Designing an antibody Fv against the BAZ1A bromodomain

Target, the bromodomain of human BAZ1A: GGVHELSAFEQLVVELVRHDDSWPFLKLVSKIQVPDYYDIIKKPIALNIIREKVNKCEYKLASEFIDDIELMFSNCFEYNPRNTSEAKAGTRLQAFFHIQAQKL

Starting antibody, numbered sequentially along each chain: VH: QVQLQESGPGLVKPSQTLSLTCTVSGGSIDAGYYWHWIRQHPGKGLEWIGHIHYSGRTDYNPSLKSLVTISADTSKNQFSLKLSSVTAADTAVYYCARGPYTSDHYYMDVWGQGTTVTVSS VL: DIQMTQSPSSVSASVGDRVTITCKASQSISSYVAWYQQKPGKAPEPLIYAASYLYSGVPSRFSGSGSGTDFTLTISSLQPEDFATYYCQQANSFPLTFGQGTKLEIK

This is the structural model for those sequences.
């Protein structure tokens, strides 16, 4: 979208990064530390990558931006069992995102 | 803007397999969503059939257990419903819908227009 | 399965009236309730998620409340376009289930 949409995307990504539950999503999961992650997750993504895509104006539609963020959460829930700290953080951050995304 | 559109035959004979396809436009089926099938019976209201995530994860209504298969074709940006051994009780309007993929709660934020299926001799 | 019981089954009301529709779950579902509006011949349209949050574009005269087993949808001042059937949905566990609907008709 236009300049106004790009500013809204950046503002939302900043809010996500600042949230206490952002820690599992800040950067891509390390293959060295978690060797099987990329065997299970075929479309990896993280907040730093999404923010870079916003900075480079790679999102043409709000739906593309939203879809990347939802992909990030679905990767978390696919890889991590429900009782893990990662899944619980994801659940809380996704709820926050759903509220903030209404402003788009 | 994401849009969902159901397609398939409107008339199916008893004991046959009902096959429906939902075509997604303005978005991608391999994004982080559940893709649902819901039906609405005359006079009985709405019934959730099941859903699929592009990773292959499915959940089905236990009342339909071995009769239902939901599948996805990412190359066509479509997902499909097959319901075997249909009876008159399967006459309904069938909707596809999507909702965010979550760990423990499931809302439907986009719905298709619906397609009427009649099961009759 | 979690049963969702709506009341009333139908409501006859006038433009400008305040209407409250209730939905009761057969067991606790936290705040995991959605509400949908359906006009004749149309698909359901989302109104509310998580008991009280409005989807974008939904008029502010709609509100939702509740947690646990008892939930309400309120329309503070009815408009002509609000005459429709309303459904609640529990979003807590599979199978996902809907209330039987409340038909809101013009008086």
């Amino acid at each position: 979208g236009g300049v106004h949409e790009l500013s809204a995307f950046e503002q939302l990504v900043v809010e996500l990064v600042r949230h206490d539950d952002s820690w599992p999503f800040l950067k891509l999961v390390s293959k060295i530390q978690v060797p099987d992650y990329y065997d299970i997750i075929k479309k990896p993504i993280a907040l730093n990558i999404i923010r870079e895509k916003v900075n480079k104006c790679e999102y043409k539609l709000a739906s593309e931006f939203i879809d990347d963020i939802e992909l990030m959460f679905s990767n978390c829930f696919e890889y991590n069992p429900r009782n893990t700290s990662e899944a619980k953080a994801g659940t809380r951050l996704q709820a926050f995102f759903h509220i903030q995304a209404q402003k788009l | 803007q994401v849009q969902l559109q159901e397609s398939g035959p409107g008339l199916v004979k008893p004991s046959q397999t009902l096959s429906l396809t939902c075509t997604v436009s303005g978005g991608s089926i391999d994004a982080g969503y559940y893709w649902h099938w819901i039906r609405q019976h005359p006079g009985k209201g709405l019934e959730w059939i099941g859903h699929i995530h592009y990773s292959g994860r499915t959940d089905y209504n236990p009342s339909l257990k071995s009769l239902v298969t939901i599948s996805a074709d990412t190359s066509k940006n479509q997902f499909s419903l097959k319901l075997s051994s249909v009876t008159a009780a399967d006459t309904a309007v069938y909707y596809c819908a999507r909702g965010p993929y979550t760990s423990d709660h499931y809302y439907m934020d986009v719905w298709g227009q619906g397609t009427t299926v009649t099961v009759s001799s | 399965d979690i049963q969702m019981t709506q009341s009333p089954s139908s409501v006859s009301a006038s433009v400008g009236d305040r209407v409250t529709i209730t939905c009761k779950a057969s067991q606790s579902i936290s705040s995991y309730v959605a509400w949908y509006q359906q006009k004749p011949g149309k698909a359901p349209e989302p109104l509310i998620y998580a008991a009280s949050y409005l989807y974008s574009g939904v008029p502010s005269r709609f509100s939702g409340s509740g947690s646990g087993t008892d939930f309400t949808l309120t329309i503070s001042s009815l408009q002509p376009e609000d005459f429709a059937t309303y459904y609640c949905q529990q979003a807590n566990s599979f199978p996902l289930t809907f209330g039987q609907g409340t038909k809101l008709e013009i008086k």

All structures and binding effects here come from a computer model, not from measurements.

In the first step, what comes of swapping light Ser31 to Tyr and light Ala50 to Ser, where neither original residue steadily touches the target?

Result: The pair scores slightly below the start, which remains the current lead. Neither new residue engages the target, and although heavy Tyr54 gains a hydrogen bond to target Asn75, the contacts leave the dip unexplained.

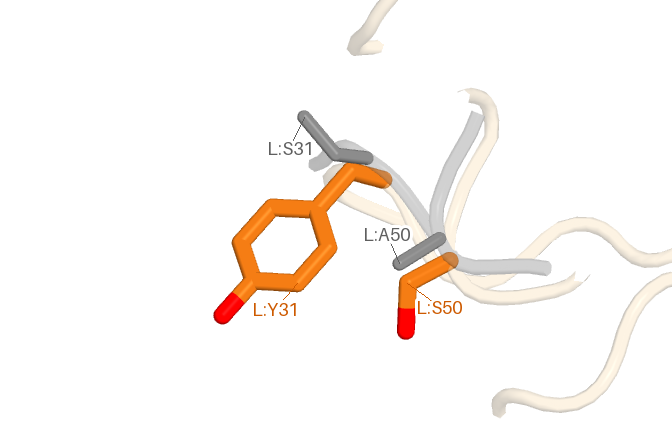
Light Ser31 to Tyr and Ala50 to Ser, with old side chains gray and new ones orange; target residues, blue in other close-ups, are too distant to appear. Each close-up shows one of several predicted models, with close polar atoms joined by dashes; some don't hold up in repeat predictions, and the text doesn't count them.

Heavy Ala31 rests against target Asp67, while light Asn92 has no lasting contact. What if we swap heavy Ala31 to Tyr and light Asn92 to Asp?

Result: The change is predicted to improve binding, and both swaps carry forward. Heavy Tyr31 reaches target Leu71 as well as Asp67, while light Asp92 finds no partner. The larger ring plausibly covers hydrophobic surface that alanine cannot reach.

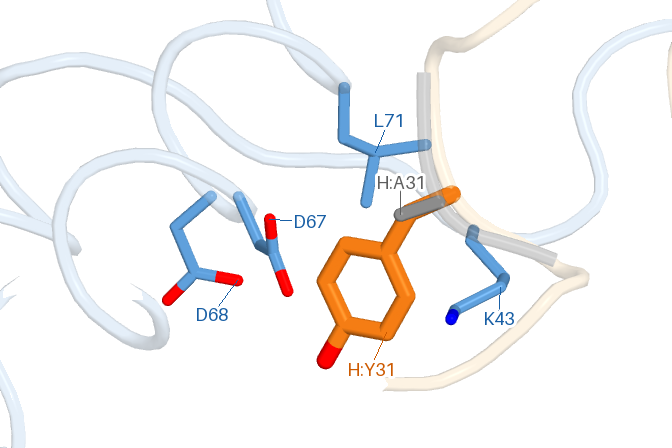
Heavy Ala31 to Tyr beside target Lys43, Asp67, Asp68 and Leu71.

What happens if we reverse only the swap away from the interface, light Asp92 to Asn?

Result: Predicted binding is essentially unchanged, and the current lead stays. Light Asn92 makes no steady contact, though hydrogen bonds to target Gln102 rearrange elsewhere. This points to heavy Tyr31 as the source of the previous gain.

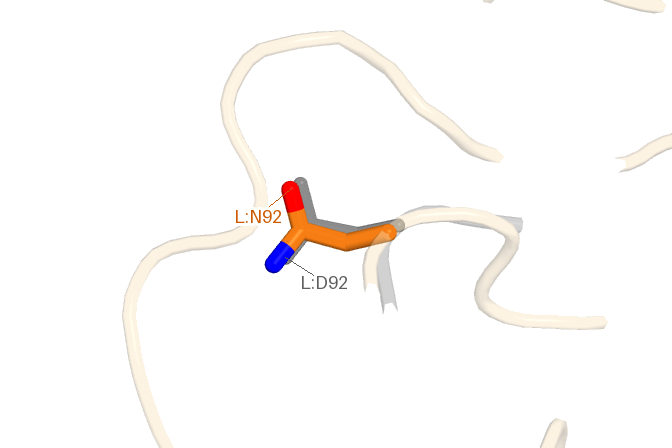
Light Asp92 to Asn, with no target residue nearby.

Now take heavy Gly26 to Leu, Ser28 to Arg, Tyr31 to Asp and Gly32 to Asn, with light Tyr53 to Leu. The glycines only graze the target and the serine is free, while heavy Tyr31 covers target Asp67 and Leu71, and light Tyr53 meets target Ile99. How does this set fare?

Result: It scores far below the current lead, with no reliable binding arrangement. Placing an aspartate near target Asp67 may cause repulsion, but five simultaneous swaps hide the cause.

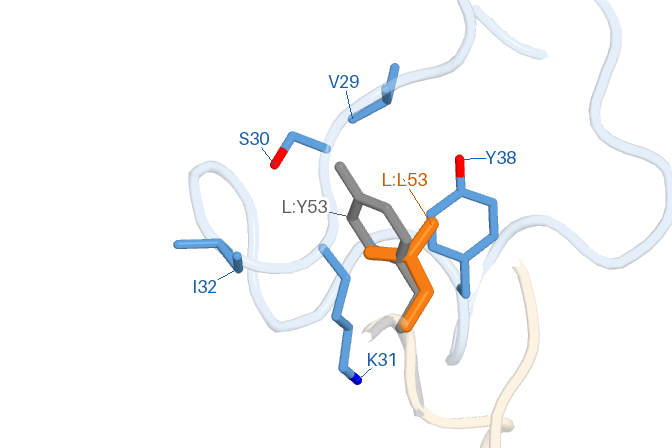
Light Tyr53 to Leu, with the old binder overlaid on the new pose near target Val29, Lys31, Ile32 and Tyr38.

Heavy Asp30 forms a salt bridge with target Lys43, and heavy Tyr101 lies against target Ser74 and Phe77 while hydrogen bonding to Glu78 and Gln94. What about heavy Asp30 to Gln and Tyr101 to Asn, plus heavy Tyr31 to Leu and light Tyr53 to Ile at the sites just described?

Result: These swaps are predicted to impair binding severely and are dropped. The model cannot place the antibody with confidence, perhaps because three aromatic contacts and a charge pair go at once.

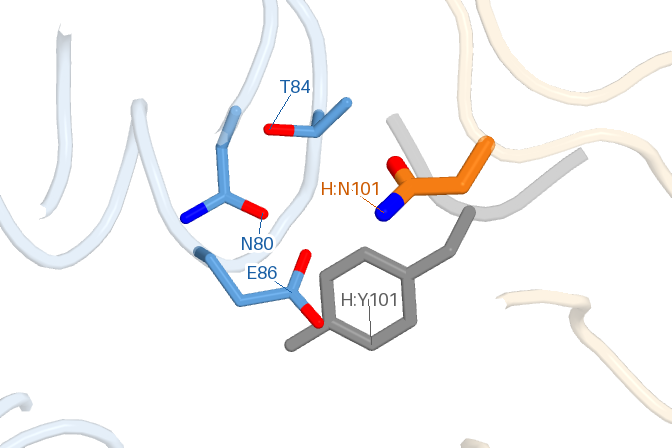
Heavy Tyr101 to Asn, with the old binder overlaid on the new pose near target Asn80, Thr84 and Glu86.

Consider heavy Tyr34 to Thr, His51 to Ser, His53 to Tyr and Asp59 to Glu, with light Ala50 to Ser. Of these, only heavy His53 brushes the target, at Ser74 and Glu78. What would you expect?

Result: The design scores above the current lead and replaces it. No new residue holds a contact, yet heavy Tyr31 now meets target Lys43, heavy Tyr54 meets target Leu71, and the heavy Gly32 backbone bonds to target Ser74. Heavy Asp30 loses its backbone bond to target Lys43. The benefit looks indirect, perhaps from the loops settling differently.

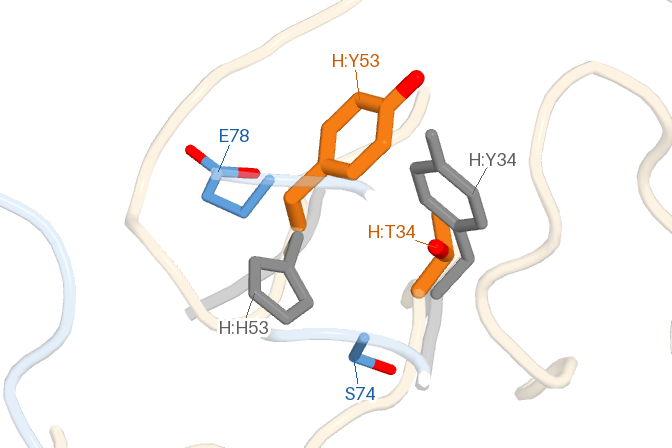
Heavy His53 to Tyr and Tyr34 to Thr, with target Ser74 and Glu78.

Given that bond from heavy Gly32 to target Ser74, and a glancing contact between light Ser56 and target Gln102, what do heavy Gly32 to Met and light Ser56 to Asn do?

Result: The pair scores far below the current lead and yields no dependable complex. Both designs replacing this glycine fare badly, suggesting little room against the target helix, though neither isolates the swap.

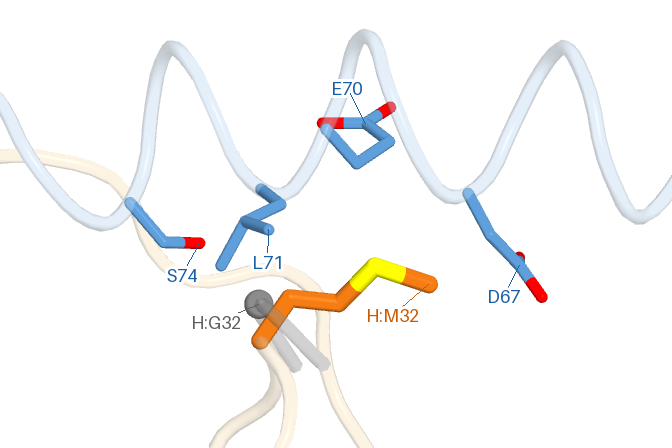
Heavy Gly32 to Met beside target Asp67, Glu70, Leu71 and Ser74.

How about heavy Ser28 to Asn and light Asp92 to Asn, at two positions without stable target contacts?

Result: The design scores level with the current lead and is not kept. Neither asparagine engages the target, which probably explains the tie.

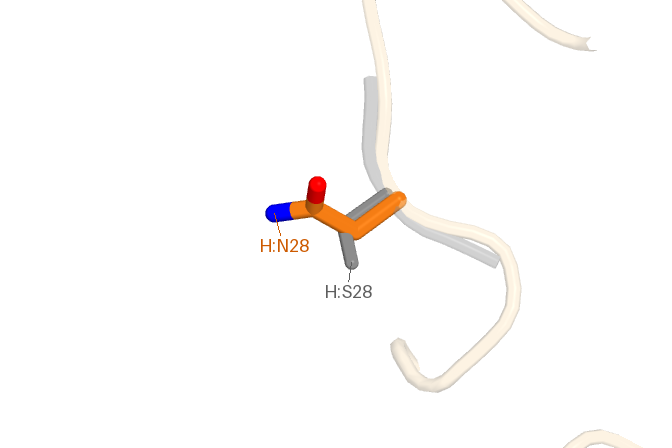
Heavy Ser28 to Asn, with no target residue in range.

Heavy Ser103 touches target Phe77, and light Ser50 has no partner. What follows from heavy Ser103 to Thr and light Ser50 to Tyr?

Result: Predicted binding hardly moves, so the current lead stands. The threonine keeps target Phe77 and bonds to Arg82 and Thr91, while the tyrosine reaches target Ala95 and His98. Heavy Tyr54 loses target Leu71, which may offset these additions.

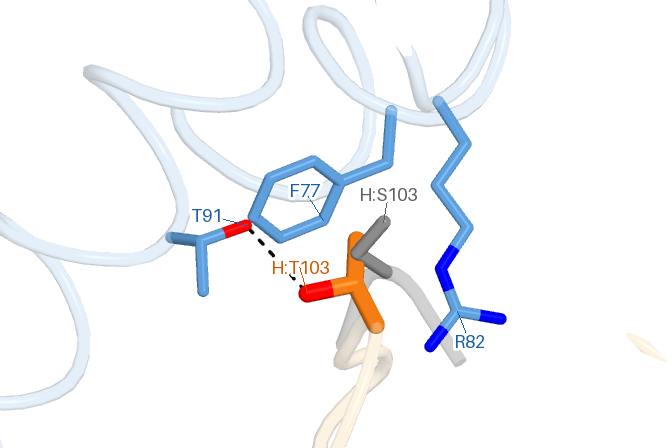
Heavy Ser103 to Thr among target Phe77, Arg82 and Thr91.

Where do heavy His105 to Asn and light Tyr32 to His take us, when neither old side chain has a steady hold on the target?

Result: Together they are predicted to improve binding, and both are kept. The new residues also lack steady contacts, but heavy Tyr107 gains a hydrogen bond to target His98, possibly through a shift in its loop.

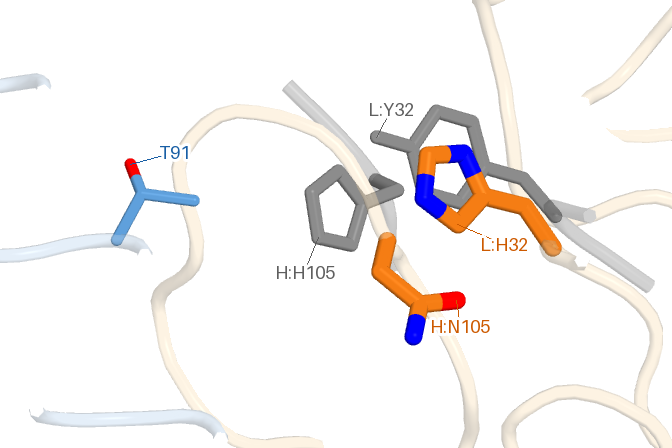
Heavy His105 to Asn and light Tyr32 to His, with target Thr91.

The next step pairs heavy Gly27 to His with light Ser50 to Tyr, again replacing residues with no regular partner. What is your guess?

Result: This design scores above the current lead and takes over. Heavy His27 packs against and hydrogen bonds to target Asp67, which heavy Tyr31 releases, and light Tyr50 covers target Ala95. Since light Tyr50 brings no net gain in its earlier pairing, the histidine may matter more, but it is never tested alone.

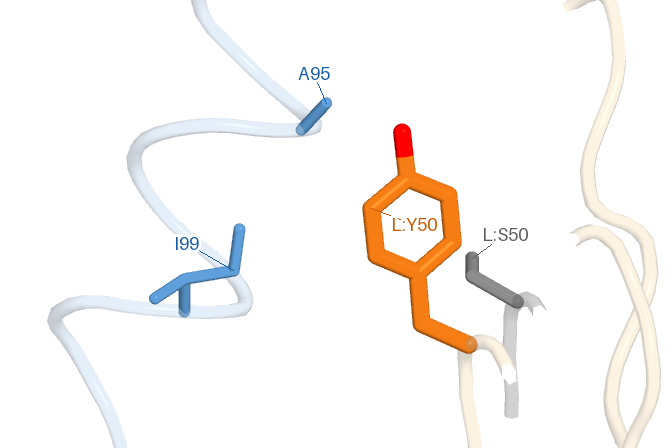
Light Ser50 to Tyr beside target Ala95 and Ile99.

Heavy Tyr31 now lies against target Lys43 and Leu71 and hydrogen bonds to Asp68. What does heavy Tyr31 to Phe, removing the hydroxyl, do?

Result: This single swap is predicted to impair binding greatly. The ring touches target Lys43, Asp67, Asp68 and Leu71, but the hydrogen bond is gone, and some packing elsewhere slips. Covering an acidic group without offering it a polar partner is probably costly.

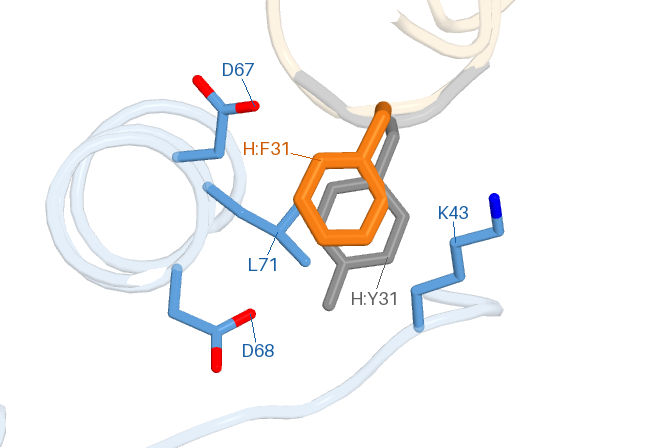
Heavy Tyr31 to Phe among target Lys43, Asp67, Asp68 and Leu71.

Heavy Ser103 contacts target Phe77 and bonds to Thr91. What if heavy Ser103 to Thr joins two swaps outside the contact area, light His32 to Tyr and Asp92 to Asn?

Result: Computed binding stays about the same, and none is adopted. The threonine keeps serine's contacts and adds target Arg82, while the light residues stay unengaged. Either small hydroxyl side chain seems to suit this site.

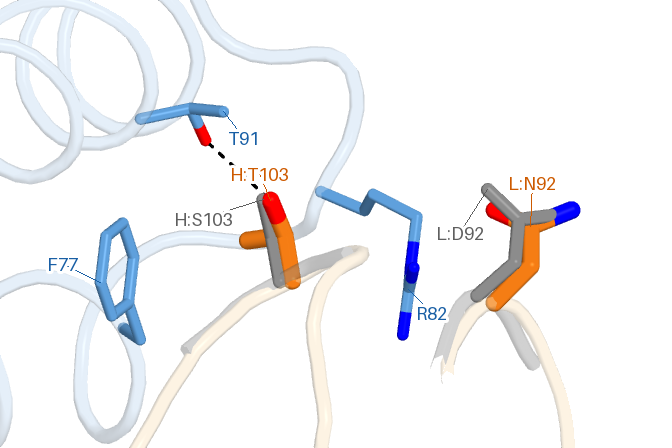
Heavy Ser103 to Thr and light Asp92 to Asn, with target Phe77, Arg82 and Thr91.

With heavy Tyr31 at target Lys43, Asp68 and Leu71, and light Tyr53 against target Ile99 and Gln102, how do heavy Tyr31 to His and light Tyr53 to Asn compare?

Result: They roughly tie with the current lead, which is retained. Heavy His31 preserves the packing and hydrogen bonds to target Lys43 and Asp68. Light Asn53 loses contact, and several interactions with target His98 disappear. Set beside phenylalanine, histidine supports the idea that heavy position 31 needs a ring able to hydrogen bond.

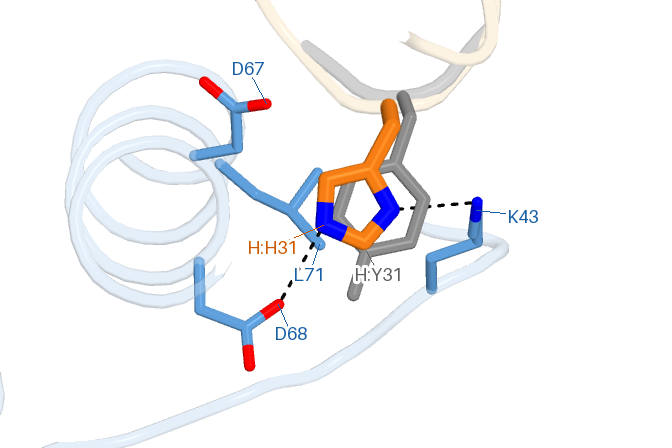
Heavy Tyr31 to His among target Lys43, Asp67, Asp68 and Leu71.

The best design overall comes from the step pairing heavy His27 with light Tyr50, and it scores far above the start, with a confidently modelled interface: VH: QVQLQESGPGLVKPSQTLSLTCTVSGHSIDYGYTWHWIRQHPGKGLEWIGSIYYSGRTEYNPSLKSLVTISADTSKNQFSLKLSSVTAADTAVYYCARGPYTSDNYYMDVWGQGTTVTVSS VL: DIQMTQSPSSVSASVGDRVTITCKASQSISSHVAWYQQKPGKAPEPLIYYASYLYSGVPSRFSGSGSGTDFTLTISSLQPEDFATYYCQQADSFPLTFGQGTKLEIK

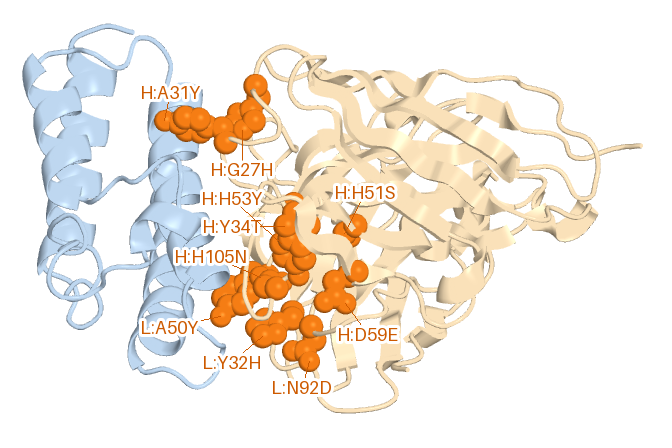
The whole final complex, with the target pale blue, the binder pale orange and side chains that differ from the start as orange spheres.

So what does this target want? Most clearly, the predictions favor a polar ring at heavy 31, tyrosine or apparently histidine, covering target Leu71 and bonding to Asp68. Around it, the favored design puts heavy Asp30 opposite target Lys43 and the hydrogen-bonding rings of heavy His27 and Tyr33 on target Asp67.

Farther along, heavy Tyr54 and Tyr101 cover the patch from target Ser74 to Glu78, heavy Arg57 pairs with that glutamate, and serine or threonine at heavy 103 fits between target Phe77 and Thr91. Heavy Tyr107 and light Tyr49, Tyr50 and Tyr53 line the target helix from Ala95 to Gln102, although light Tyr53 appears replaceable. Most of these roles rest on modelled contacts rather than isolated swaps.

The predictions disfavor phenylalanine at heavy 31 and, less certainly, a bulky replacement for heavy Gly32 or the removal of several interface tyrosines together.